An antibody approaching this site has to satisfy two kinds of chemistry at once. A short strand and its flanking loops offer nonpolar side chains and backbone groups, while the neighboring helix is crowded with arginines and acidic residues. Burying the nonpolar patch can repay the loss of water, but each charge covered along with it needs a suitable partner.

The target is a DUF4160 domain-containing protein from unclassified Acidobacteriota, possibly one domain of a longer chain: MPTFVRRGGFEIRIYTLDHPPPHVHVFKAGAILKVDLSTCLVTEIAGDISDRNVRRAERLVAAHAEGLRQEWETLHGQE

The starting binder is an antibody Fv: VH: EVQLQQSGAELVRPGASVKLSCTASGFTTTIYFMHWVKQRPEQGLEWIGRILTSISNQRYAPKFQDKATITADTSSNTAYLQLSSLTSEDTAVYYCTRDEDYNDRARWYWGQGTTLTVSS VL: DIQMTQTTSSLSASLGDRVTISCRASQDIEDDLNWYQQKPDGTVKLLIYYANNLQSGVPSRFSGSGSGTDYSLTISNLEQEDIATYFCQQDYGRYLTFGGGTKVEIK

A model of the two together, with the target as the first chain:
């Protein structure tokens, strides 16, 4: 599973075996967040993570959203 | 003008329950992270917990796990704190605070506080 | 749980003084520290976020410094309106915690 973005201890990954709606998984210090690519808001939290780091993850996804949506389409895409 | 308007003071008997409210107005965004904080005289500030409204996910400080229930109604931009099995230890001022890390008008903005008095 | 310690519970200073309030975390909190002012009427306002960033609308006489476990709030030129209790708070851990507060009075 390739890391698409790595910054500040965050890693954003897109699973090849996943389903719509388009989303990414953000890893931070053992925690995993599922973030929706259309809203850039968290939809699932697994592990121990501060609320501040949840918001930082969302902002990082938003900052890279266009590239992440294109990669999701590449991996899962029907047009 | 942004505002977090909290419900009015409450005087209740031990053993009862109470539900406090906090309504946001004037912000450009709906409520998302909404926190509740307790302040007793001489005890300082204690974080009770918060709700993350997008998924209705709550997190509570351990001492409040069995005392507090935090809910929200995003259509009315209102967060709630319900306290159960009230005792004199629950006599305090309760604040709501809103954190939108990227929004200066909503970065740790605080309501005016609600005084709860639990008296026999 | 991360404990926040403000060892000075109250202090008295003269108008125009430089006042420094200390806050210590029980572990490294990577600058995830806020400072709040609580006026005598109970009104609470954010002053400083991320250890050293001044919140919009807060007078420039307020500043934050420190890193790791040791943080400070400085009022460079104490004014009458600065009579209040000051709290630090960490947002690094799973649970938010506050320092015990430091009450500032004019002598």
């Amino acid at each position: 599973m390739p890391t698409f973005v790595r910054r500040g201890g965050f890693e954003i990954r897109i699973y090849t075996l996943d389903h719509p709606p388009p989303h990414v998984h953000v890893f931070k210090a053992g925690a995993i967040l599922k973030v929706d690519l259309s809203t850039c808001l968290v939809t699932e939290i697994a592990g121990d993570i501060s609320d501040r780091n949840v918001r930082r993850a969302e902002r990082l996804v938003a900052a890279h959203a266009e590239g992440l949506r294109q990669e999701w389409e590449t991996l899962h895409g029907q047009e | 003008e942004v505002q977090l308007q909290q419900s009015g003071a409450e005087l209740v008997r031990p053993g009862a329950s109470v539900k406090l409210s906090c309504t946001a107005s004037g912000f450009t965004t709906t409520i998302y992270f909404m926190h509740w904080v307790k302040q007793r005289p001489e005890q300082g500030l204690e974080w009770i917990g918060r709700i993350l409204t997008s998924i209705s996910n709550q997190r509570y400080a351990p001492k409040f796990q069995d005392k507090a229930t935090i809910t929200a109604d995003t259509s009315s931009n209102t967060a709630y704190l319900q306290l159960s099995s009230l005792t004199s230890e629950d006599t305090a001022v309760y604040y709501c605070t809103r954190d939108e890390d990227y929004n200066d008008r909503a970065r740790w903005y605080w309501g005016q506080g609600t005084t709860l008095t639990v008296s026999s | 749980d991360i404990q926040m310690t403000q060892t000075t519970s109250s202090l008295s200073a003269s108008l125009g003084d430089r006042v420094t309030i200390s806050c210590r975390a029980s572990q490294d909190i990577e600058d995830d520290l806020n400072w709040y002012q609580q006026k005598p009427d109970g009104t609470v306002k954010l002053l400083i976020y991320y250890a050293n960033n001044l919140q919009s609308g807060v007078p420039s006489r307020f500043s934050g410094s420190g890193s790791g476990t040791d943080y400070s709030l400085t009022i460079s030129n104490l004014e009458q309106e600065d009579i209040a209790t000051y709290f630090c708070q960490q947002d690094y851990g799973r649970y938010l915690t506050f320092g015990g507060g430091t009450k500032v009075e004019i002598k």

Residues are numbered sequentially along each chain. All structures and binding effects described here are predicted by computation, and none is measured. Each round modifies the best design so far and is compared with it.

## Round 1: light-chain 94

Light-chain Arg94Phe replaces a CDR-L3 residue that lies against target Asp48 and forms a salt bridge with it. The variant ranks lower and is set aside. It adopts a different pose, with Phe94 against target Leu41. A phenyl ring cannot pair with a carboxylate, so the lost bridge may have helped orient the antibody.

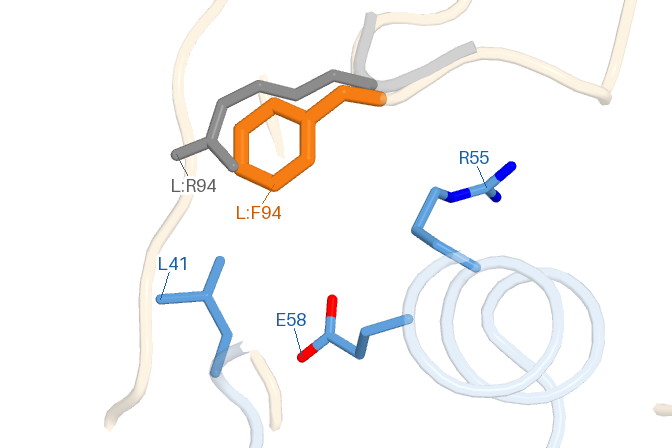
Light-chain Arg94Phe with target Leu41, Arg55 and Glu58; in the close-ups, old side chains are gray, new ones orange and target residues blue. These views use one predicted model apiece and draw its polar contacts as dashes; the discussion ignores those that don't recur across predictions.

## Round 2: light-chain 91

Light-chain Asp91Tyr changes a CDR-L3 residue that only grazes target Arg52. Predicted affinity is essentially unchanged, and the starting design stays. Tyr91 rests against that arginine, but light-chain Arg94 loses its close packing with target Asp48. The gain and loss may cancel.

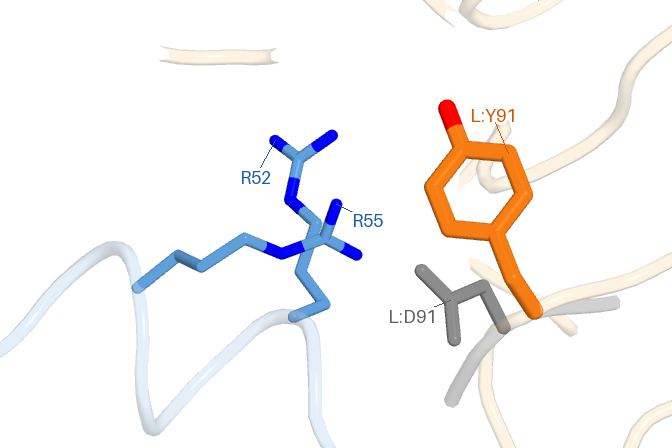
Light-chain Asp91Tyr with target Arg52 and Arg55.

## Round 3: CDR-H1 and CDR-L3

Heavy-chain Tyr32Glu and Phe33His accompany light-chain Tyr92Gln and Arg94Asn. Tyr32 contacts target Leu41 and Arg55 and hydrogen-bonds to Glu58, while Phe33 covers target Asp51 and Arg55. Tyr92 brushes target Ser50, and Arg94 pairs with target Asp48.

The combination is a poorer predicted binder and is dropped. It cannot be placed reliably on the target. Reduced aromatic surface, a lost salt bridge and a new acid near target Glu58 could all contribute.

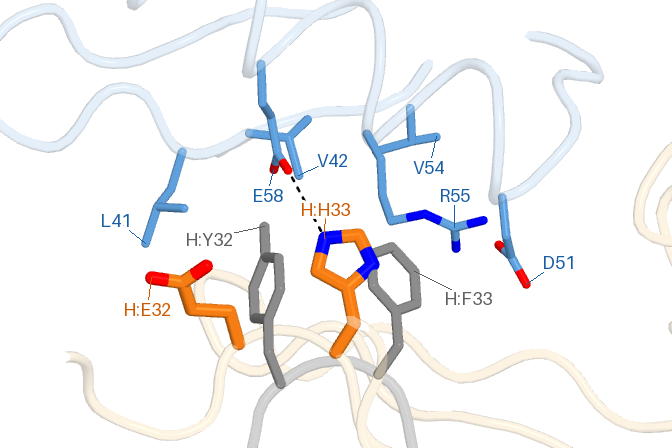
Heavy-chain Phe33His and Tyr32Glu with target Leu41, Val42, Asp51, Val54, Arg55 and Glu58.

## Round 4: light-chain 50 and 91

Light-chain Tyr50Ser and Asp91Leu both concern target Arg52, which CDR-L2 Tyr50 lies against and Asp91 touches lightly. The pair ranks far worse and is discarded, with no dependable binding mode. Removing both a ring and a nearby negative charge plausibly leaves the arginine poorly accommodated.

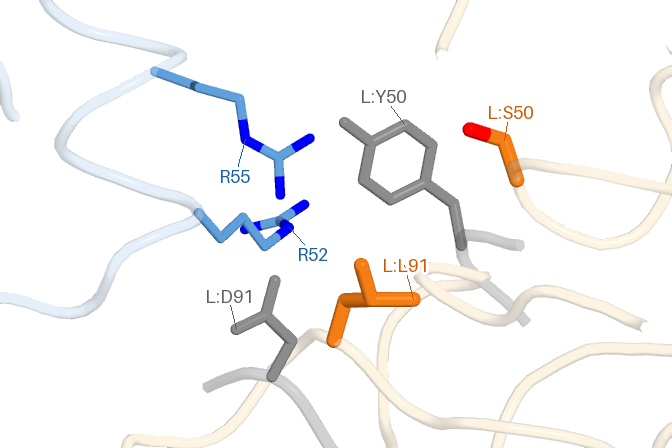
Light-chain Asp91Leu and Tyr50Ser with target Arg52 and Arg55.

## Round 5: CDR-H2 and CDR-H3

The heavy chain receives Leu52Phe, Ile55Leu, Arg59His and Tyr102Trp. Leu52 and Ile55 meet target Val42 and Thr43, respectively. Arg59 hydrogen-bonds to the backbone of target Ile49 and pairs with Asp51, and Tyr102 skims target Arg55.

Predicted affinity decreases sharply, so none is kept. The pose is uncertain. Histidine lacks arginine's reach and steady charge, and the larger rings may crowd the interface, but these effects cannot be separated.

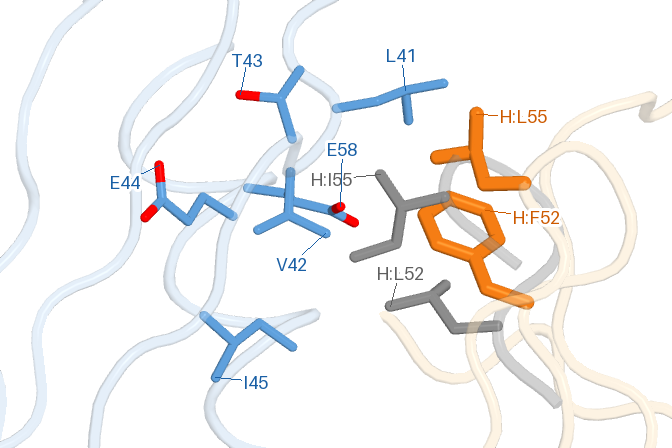
Heavy-chain Leu52Phe and Ile55Leu with target Leu41 through Ile45 and Glu58.

## Round 6: light-chain 50 and 92

Light-chain Tyr50Ser is now paired with Tyr92Trp. The original rings lie against target Arg52 and at the edge of target Ser50, respectively. This variant ranks lower, lacks a well-defined pose and is not retained. Its overlap with round 4 suggests that Tyr50 matters, although neither round tests it alone.

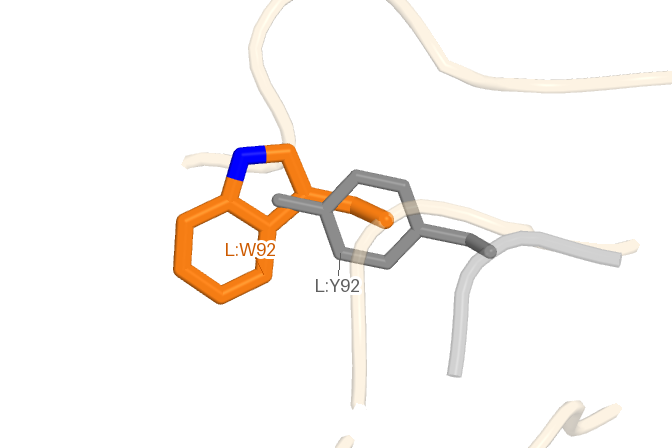
Light-chain Tyr92Trp, with no target residue near enough to draw.

## Round 7: heavy-chain 104 and light-chain 91

Heavy-chain Asp104Glu lengthens a CDR-H3 acid with no persistent target contact, while light-chain Asp91Gly removes a side chain that grazes target Arg52. The pair is computed to be favorable and is carried forward.

Glu104 still has no stable partner, and Gly91 remains marginal. Elsewhere, heavy-chain Tyr32 gains a hydrogen bond to the backbone of target Val42, and light-chain Tyr92 settles against target Arg52. Light-chain Arg94 loses packing with target Asp48 but keeps the salt bridge. The benefit may be indirect, and neither substitution can claim it alone.

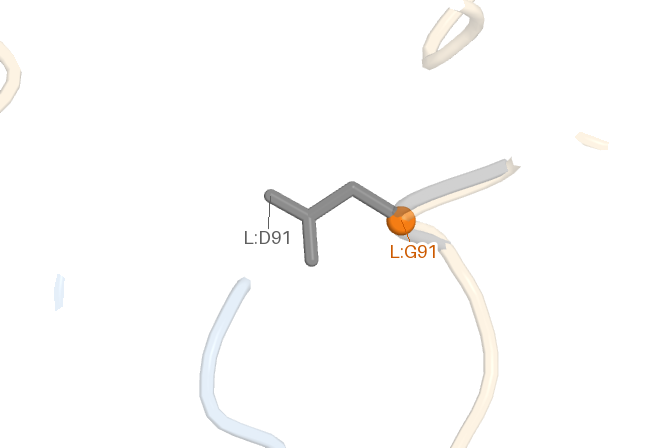
Light-chain Asp91Gly, with no target residue in drawing range.

## Round 8: heavy-chain 32 and light-chain 94

Heavy-chain Tyr32Gly joins light-chain Arg94Phe. Tyr32 contacts target Leu41 and hydrogen-bonds to Glu58 and the Val42 backbone, while Arg94 bridges to target Asp48. The result is a much poorer predicted binder with no reliable pose, and it is rejected. Arg94Phe was unfavorable alone, so the cost cannot be assigned simply to losing the tyrosine.

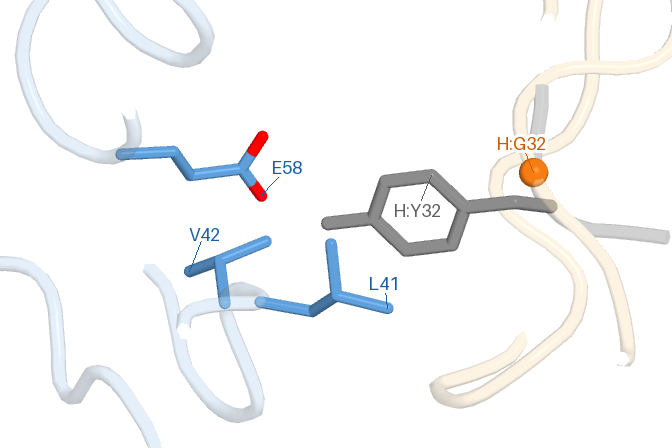
Heavy-chain Tyr32Gly with target Leu41, Val42 and Glu58.

## Round 9: heavy-chain 29

Heavy-chain Thr29Tyr enlarges a CDR-H1 residue that has no lasting target contact. The variant ranks far lower and is left behind. Tyr29 reaches target Leu41, but heavy-chain Asp99 loses a salt bridge to target Arg55, and light-chain Tyr92 leaves target Arg52. In this version of the loop, accommodating the ring seems to disturb contacts elsewhere.

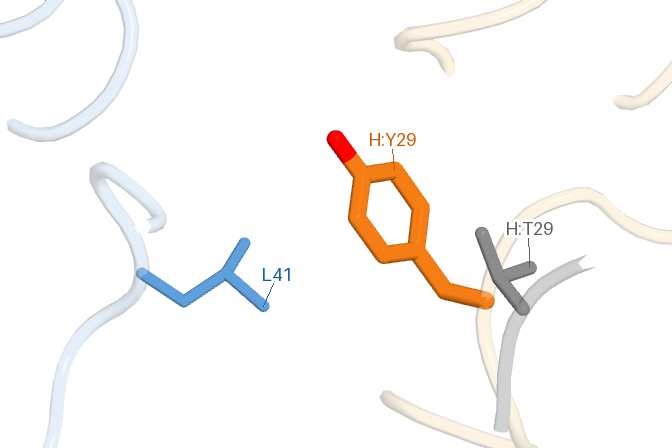
Heavy-chain Thr29Tyr with target Leu41.

## Round 10: heavy-chain 99

Heavy-chain Asp99Asn neutralizes the CDR-H3 acid that pairs with target Arg55. Predicted affinity increases, and this becomes the best design so far.

The pose shifts, and Asn99 hydrogen-bonds to target Asp51, as does heavy-chain His35. Heavy-chain Phe33 and Ile55 gain contact with target Val54 and Val42, respectively. Lost are the heavy-chain Tyr32 bond to the target Val42 backbone and the salt bridges from heavy-chain Arg59 to target Asp51 and light-chain Glu30 to target Arg52. An amide can donate a hydrogen bond to a carboxylate that an acid would repel, which probably permits the new fit.

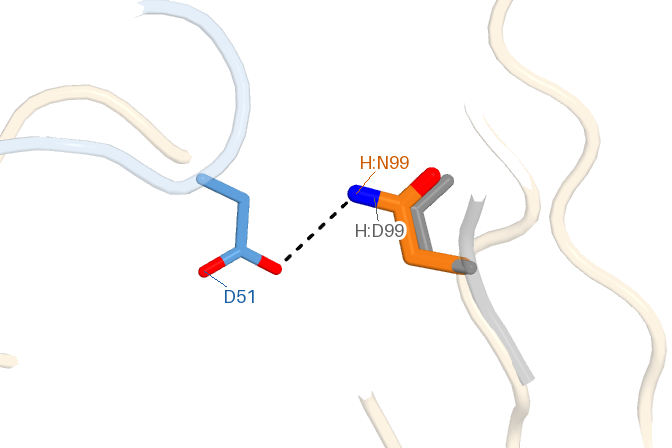
Heavy-chain Asp99Asn with target Asp51.

## Round 11: heavy-chain 55

Heavy-chain Ile55Tyr alters the CDR-H2 residue spanning target Val42, Thr43 and Ile45. It ranks worse, so isoleucine stays. Tyr55 retains only Thr43, and heavy-chain Tyr32 loses target Arg55 and Glu58. New heavy-chain contacts, from Ile31 to target Arg55, Arg50 to the target Ile49 backbone and Leu52 to target Ile45, evidently do not compensate. The long, flat ring may fit the strand less well than a compact branched group.

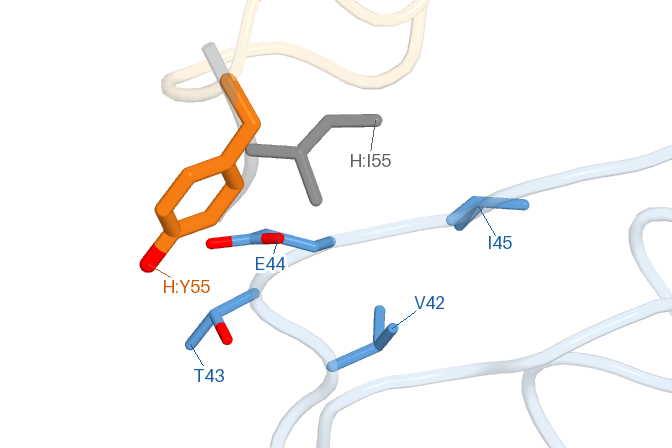
Heavy-chain Ile55Tyr with target Val42, Thr43, Glu44 and Ile45.

## Round 12: light-chain 31

Light-chain Asp31Trp replaces a CDR-L1 acid at the fringe of target Arg52. The substitution is computed to be strongly unfavorable and is dropped. Trp31 finds no consistent partner, and heavy-chain Tyr32 loses contact with target Arg55. Less negative charge near the arginines may matter, but the contacts do not explain so large an effect.

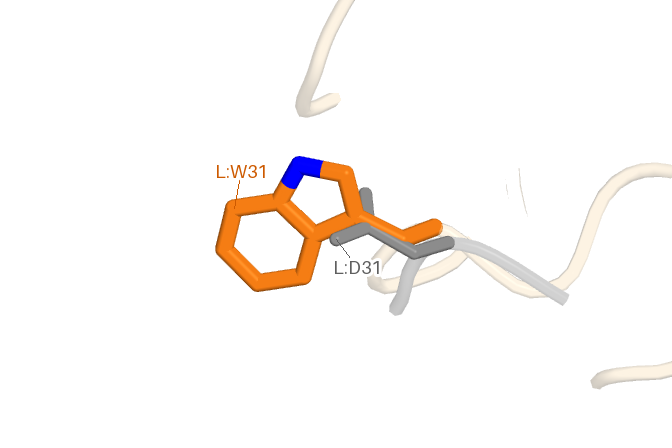
Light-chain Asp31Trp, with no target residue close enough to show.

## Round 13: heavy-chain 55

Heavy-chain Ile55Thr puts a smaller, more polar group in place of the one covering target Val42, Thr43 and Ile45. It ranks about level, and isoleucine is retained. Thr55 keeps Val42 and Thr43, while heavy-chain Asn57 takes up target Ile45 and heavy-chain Ile31 meets target Leu41. Heavy-chain Tyr32 loses the same contacts as in round 11, which suggests that the fit against the strand is what distinguishes threonine from tyrosine.

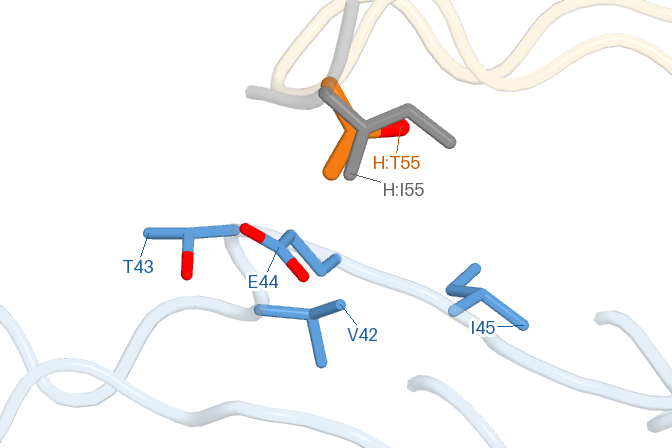
Heavy-chain Ile55Thr with target Val42, Thr43, Glu44 and Ile45.

## Round 14: CDR-H1 and light-chain 92

Heavy-chain Thr29Tyr, Ile31Asn and Tyr32Pro are combined with light-chain Tyr92Asn. Thr29 and Ile31 have no regular partners, Tyr32 contacts target Leu41, Arg55 and Glu58, and Tyr92 brushes target Ser50. The variant is a better predicted binder, and all four are kept.

Tyr29 and the backbone of Asn31 now hydrogen-bond to target Arg55. Pro32 makes no sustained contact, and Asn92 stays peripheral. Heavy-chain Asn57 meets target Ile45 and the light-chain Glu30 backbone bonds to target Arg52, while the His35, Phe33 and Ile55 contacts gained on the heavy chain in round 10 disappear. Proline may reshape the loop so that Tyr29, unfavorable in round 9, finds a useful position, but no substitution is isolated here.

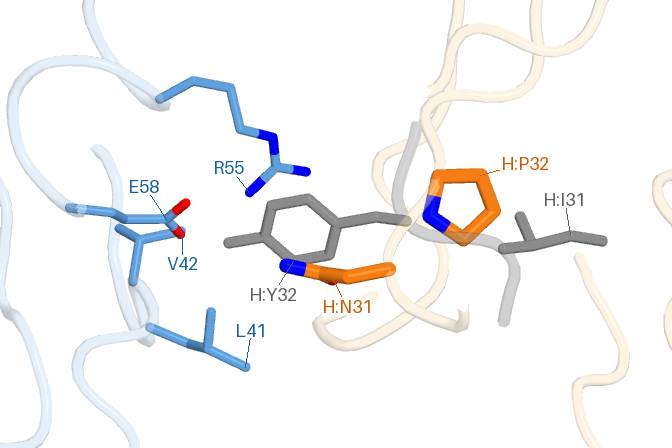
Heavy-chain Tyr32Pro and Ile31Asn with target Leu41, Val42, Arg55 and Glu58.

## Round 15: CDR-H1, CDR-H2 and CDR-L1

Heavy-chain Phe33Leu, Asn57Asp and Arg59Gly come with light-chain Glu30Tyr. Phe33 covers target Asp51 and Arg55, Asn57 touches target Ile45, Arg59 bonds to the target Ile49 backbone, and the Glu30 backbone bonds to target Arg52.

The set ranks far lower and is discarded. No trustworthy pose emerges, perhaps because supports along the strand, loop and helix are disturbed together.

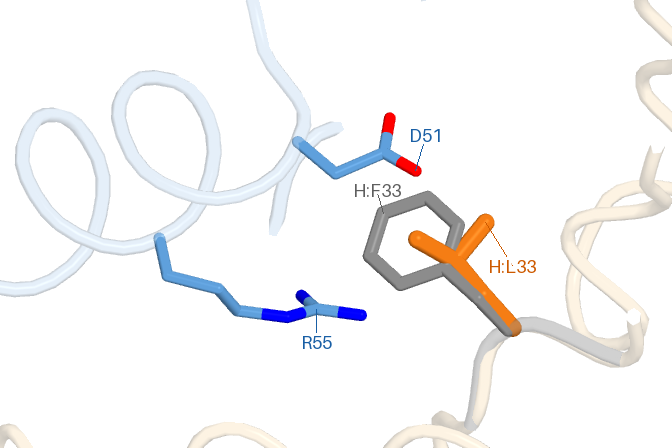
Heavy-chain Phe33Leu with target Asp51 and Arg55.

## Round 16: three heavy-chain loops and CDR-L3

Heavy-chain Asn31Thr, Asn57Asp and Glu104Asp accompany light-chain Arg94Phe. Asn31 bonds through its backbone to target Arg55, Asn57 touches target Ile45, and Arg94 pairs with target Asp48. Glu104 by now forms salt bridges with target Arg52, Arg56 and Arg59.

Predicted affinity decreases steeply, and the variant is rejected. The antibody sits differently, with Asp57 at target Arg13 and Phe27, and Phe94 against target Arg6, Arg7, Gly9 and Glu11. Thr31 and Asp104 have no steady partners. Shortening the acid and removing the cation may together release the original site.

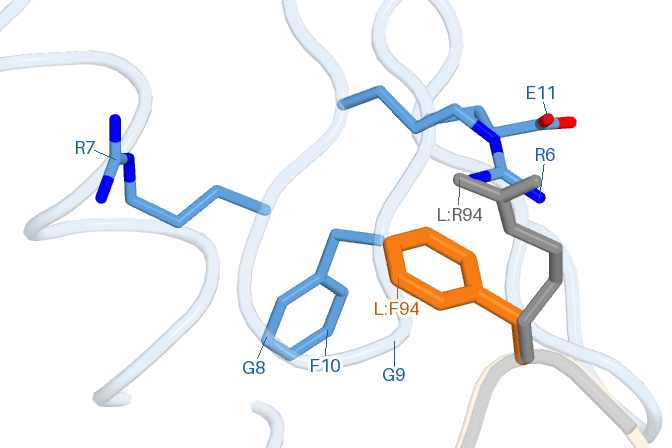
Light-chain Arg94Phe with target Arg6, Arg7, Gly8, Gly9, Phe10 and Glu11.

## The resulting design

The best design overall comes from round 14. It ranks far higher than the start, and its interface is predicted with confidence. It carries heavy-chain Thr29Tyr, Ile31Asn, Tyr32Pro, Asp99Asn and Asp104Glu, with light-chain Asp91Gly and Tyr92Asn.

Final sequence: VH: EVQLQQSGAELVRPGASVKLSCTASGFTYTNPFMHWVKQRPEQGLEWIGRILTSISNQRYAPKFQDKATITADTSSNTAYLQLSSLTSEDTAVYYCTRNEDYNERARWYWGQGTTLTVSS VL: DIQMTQTTSSLSASLGDRVTISCRASQDIEDDLNWYQQKPDGTVKLLIYYANNLQSGVPSRFSGSGSGTDYSLTISNLEQEDIATYFCQQGNGRYLTFGGGTKVEIK

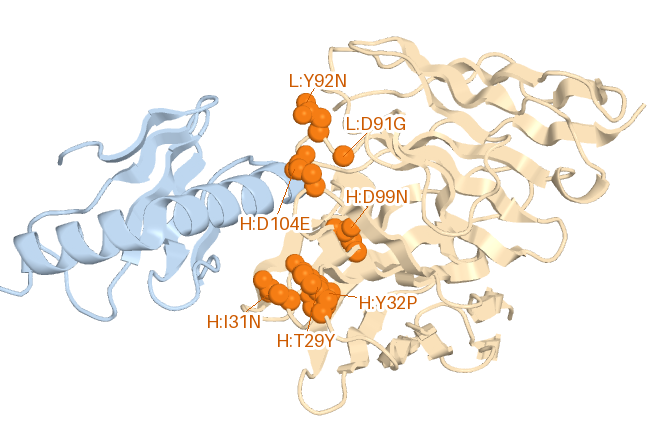
The final complex, with the target pale blue, the binder pale orange and side chains that differ from the start as orange spheres.

The predictions favor a binder that matches the target's charges locally. For the basic face of the helix, that means a long acid at heavy-chain 104 reaching target Arg52, Arg56 and Arg59, and a ring at light-chain 50 against target Arg52. Target Arg55 is met by heavy-chain Phe33 and Asp101, with hydrogen bonds from Tyr29 and the Asn31 backbone. Most of these preferences rest on combined substitutions or modelled contacts alone.

On the acidic side, the predictions favor arginine at light-chain 94 for target Asp48 and a neutral amide over an acid at heavy-chain 99. Heavy-chain Arg50 pairs with target Asp51, and heavy-chain Arg59 bonds to the target Ile49 backbone. Along the strand, target Thr43 and Ile45 suit a compact branched residue at heavy-chain 55, assisted by heavy-chain Asn57.

The changes to avoid are those that remove light-chain Arg94 or Tyr50, or that put tyrosine at heavy-chain 55 or tryptophan at light-chain 31. Tyrosine at heavy-chain 29 is favored only in the later design with its remodelled CDR-H1, so added bulk has to be judged together with its surroundings.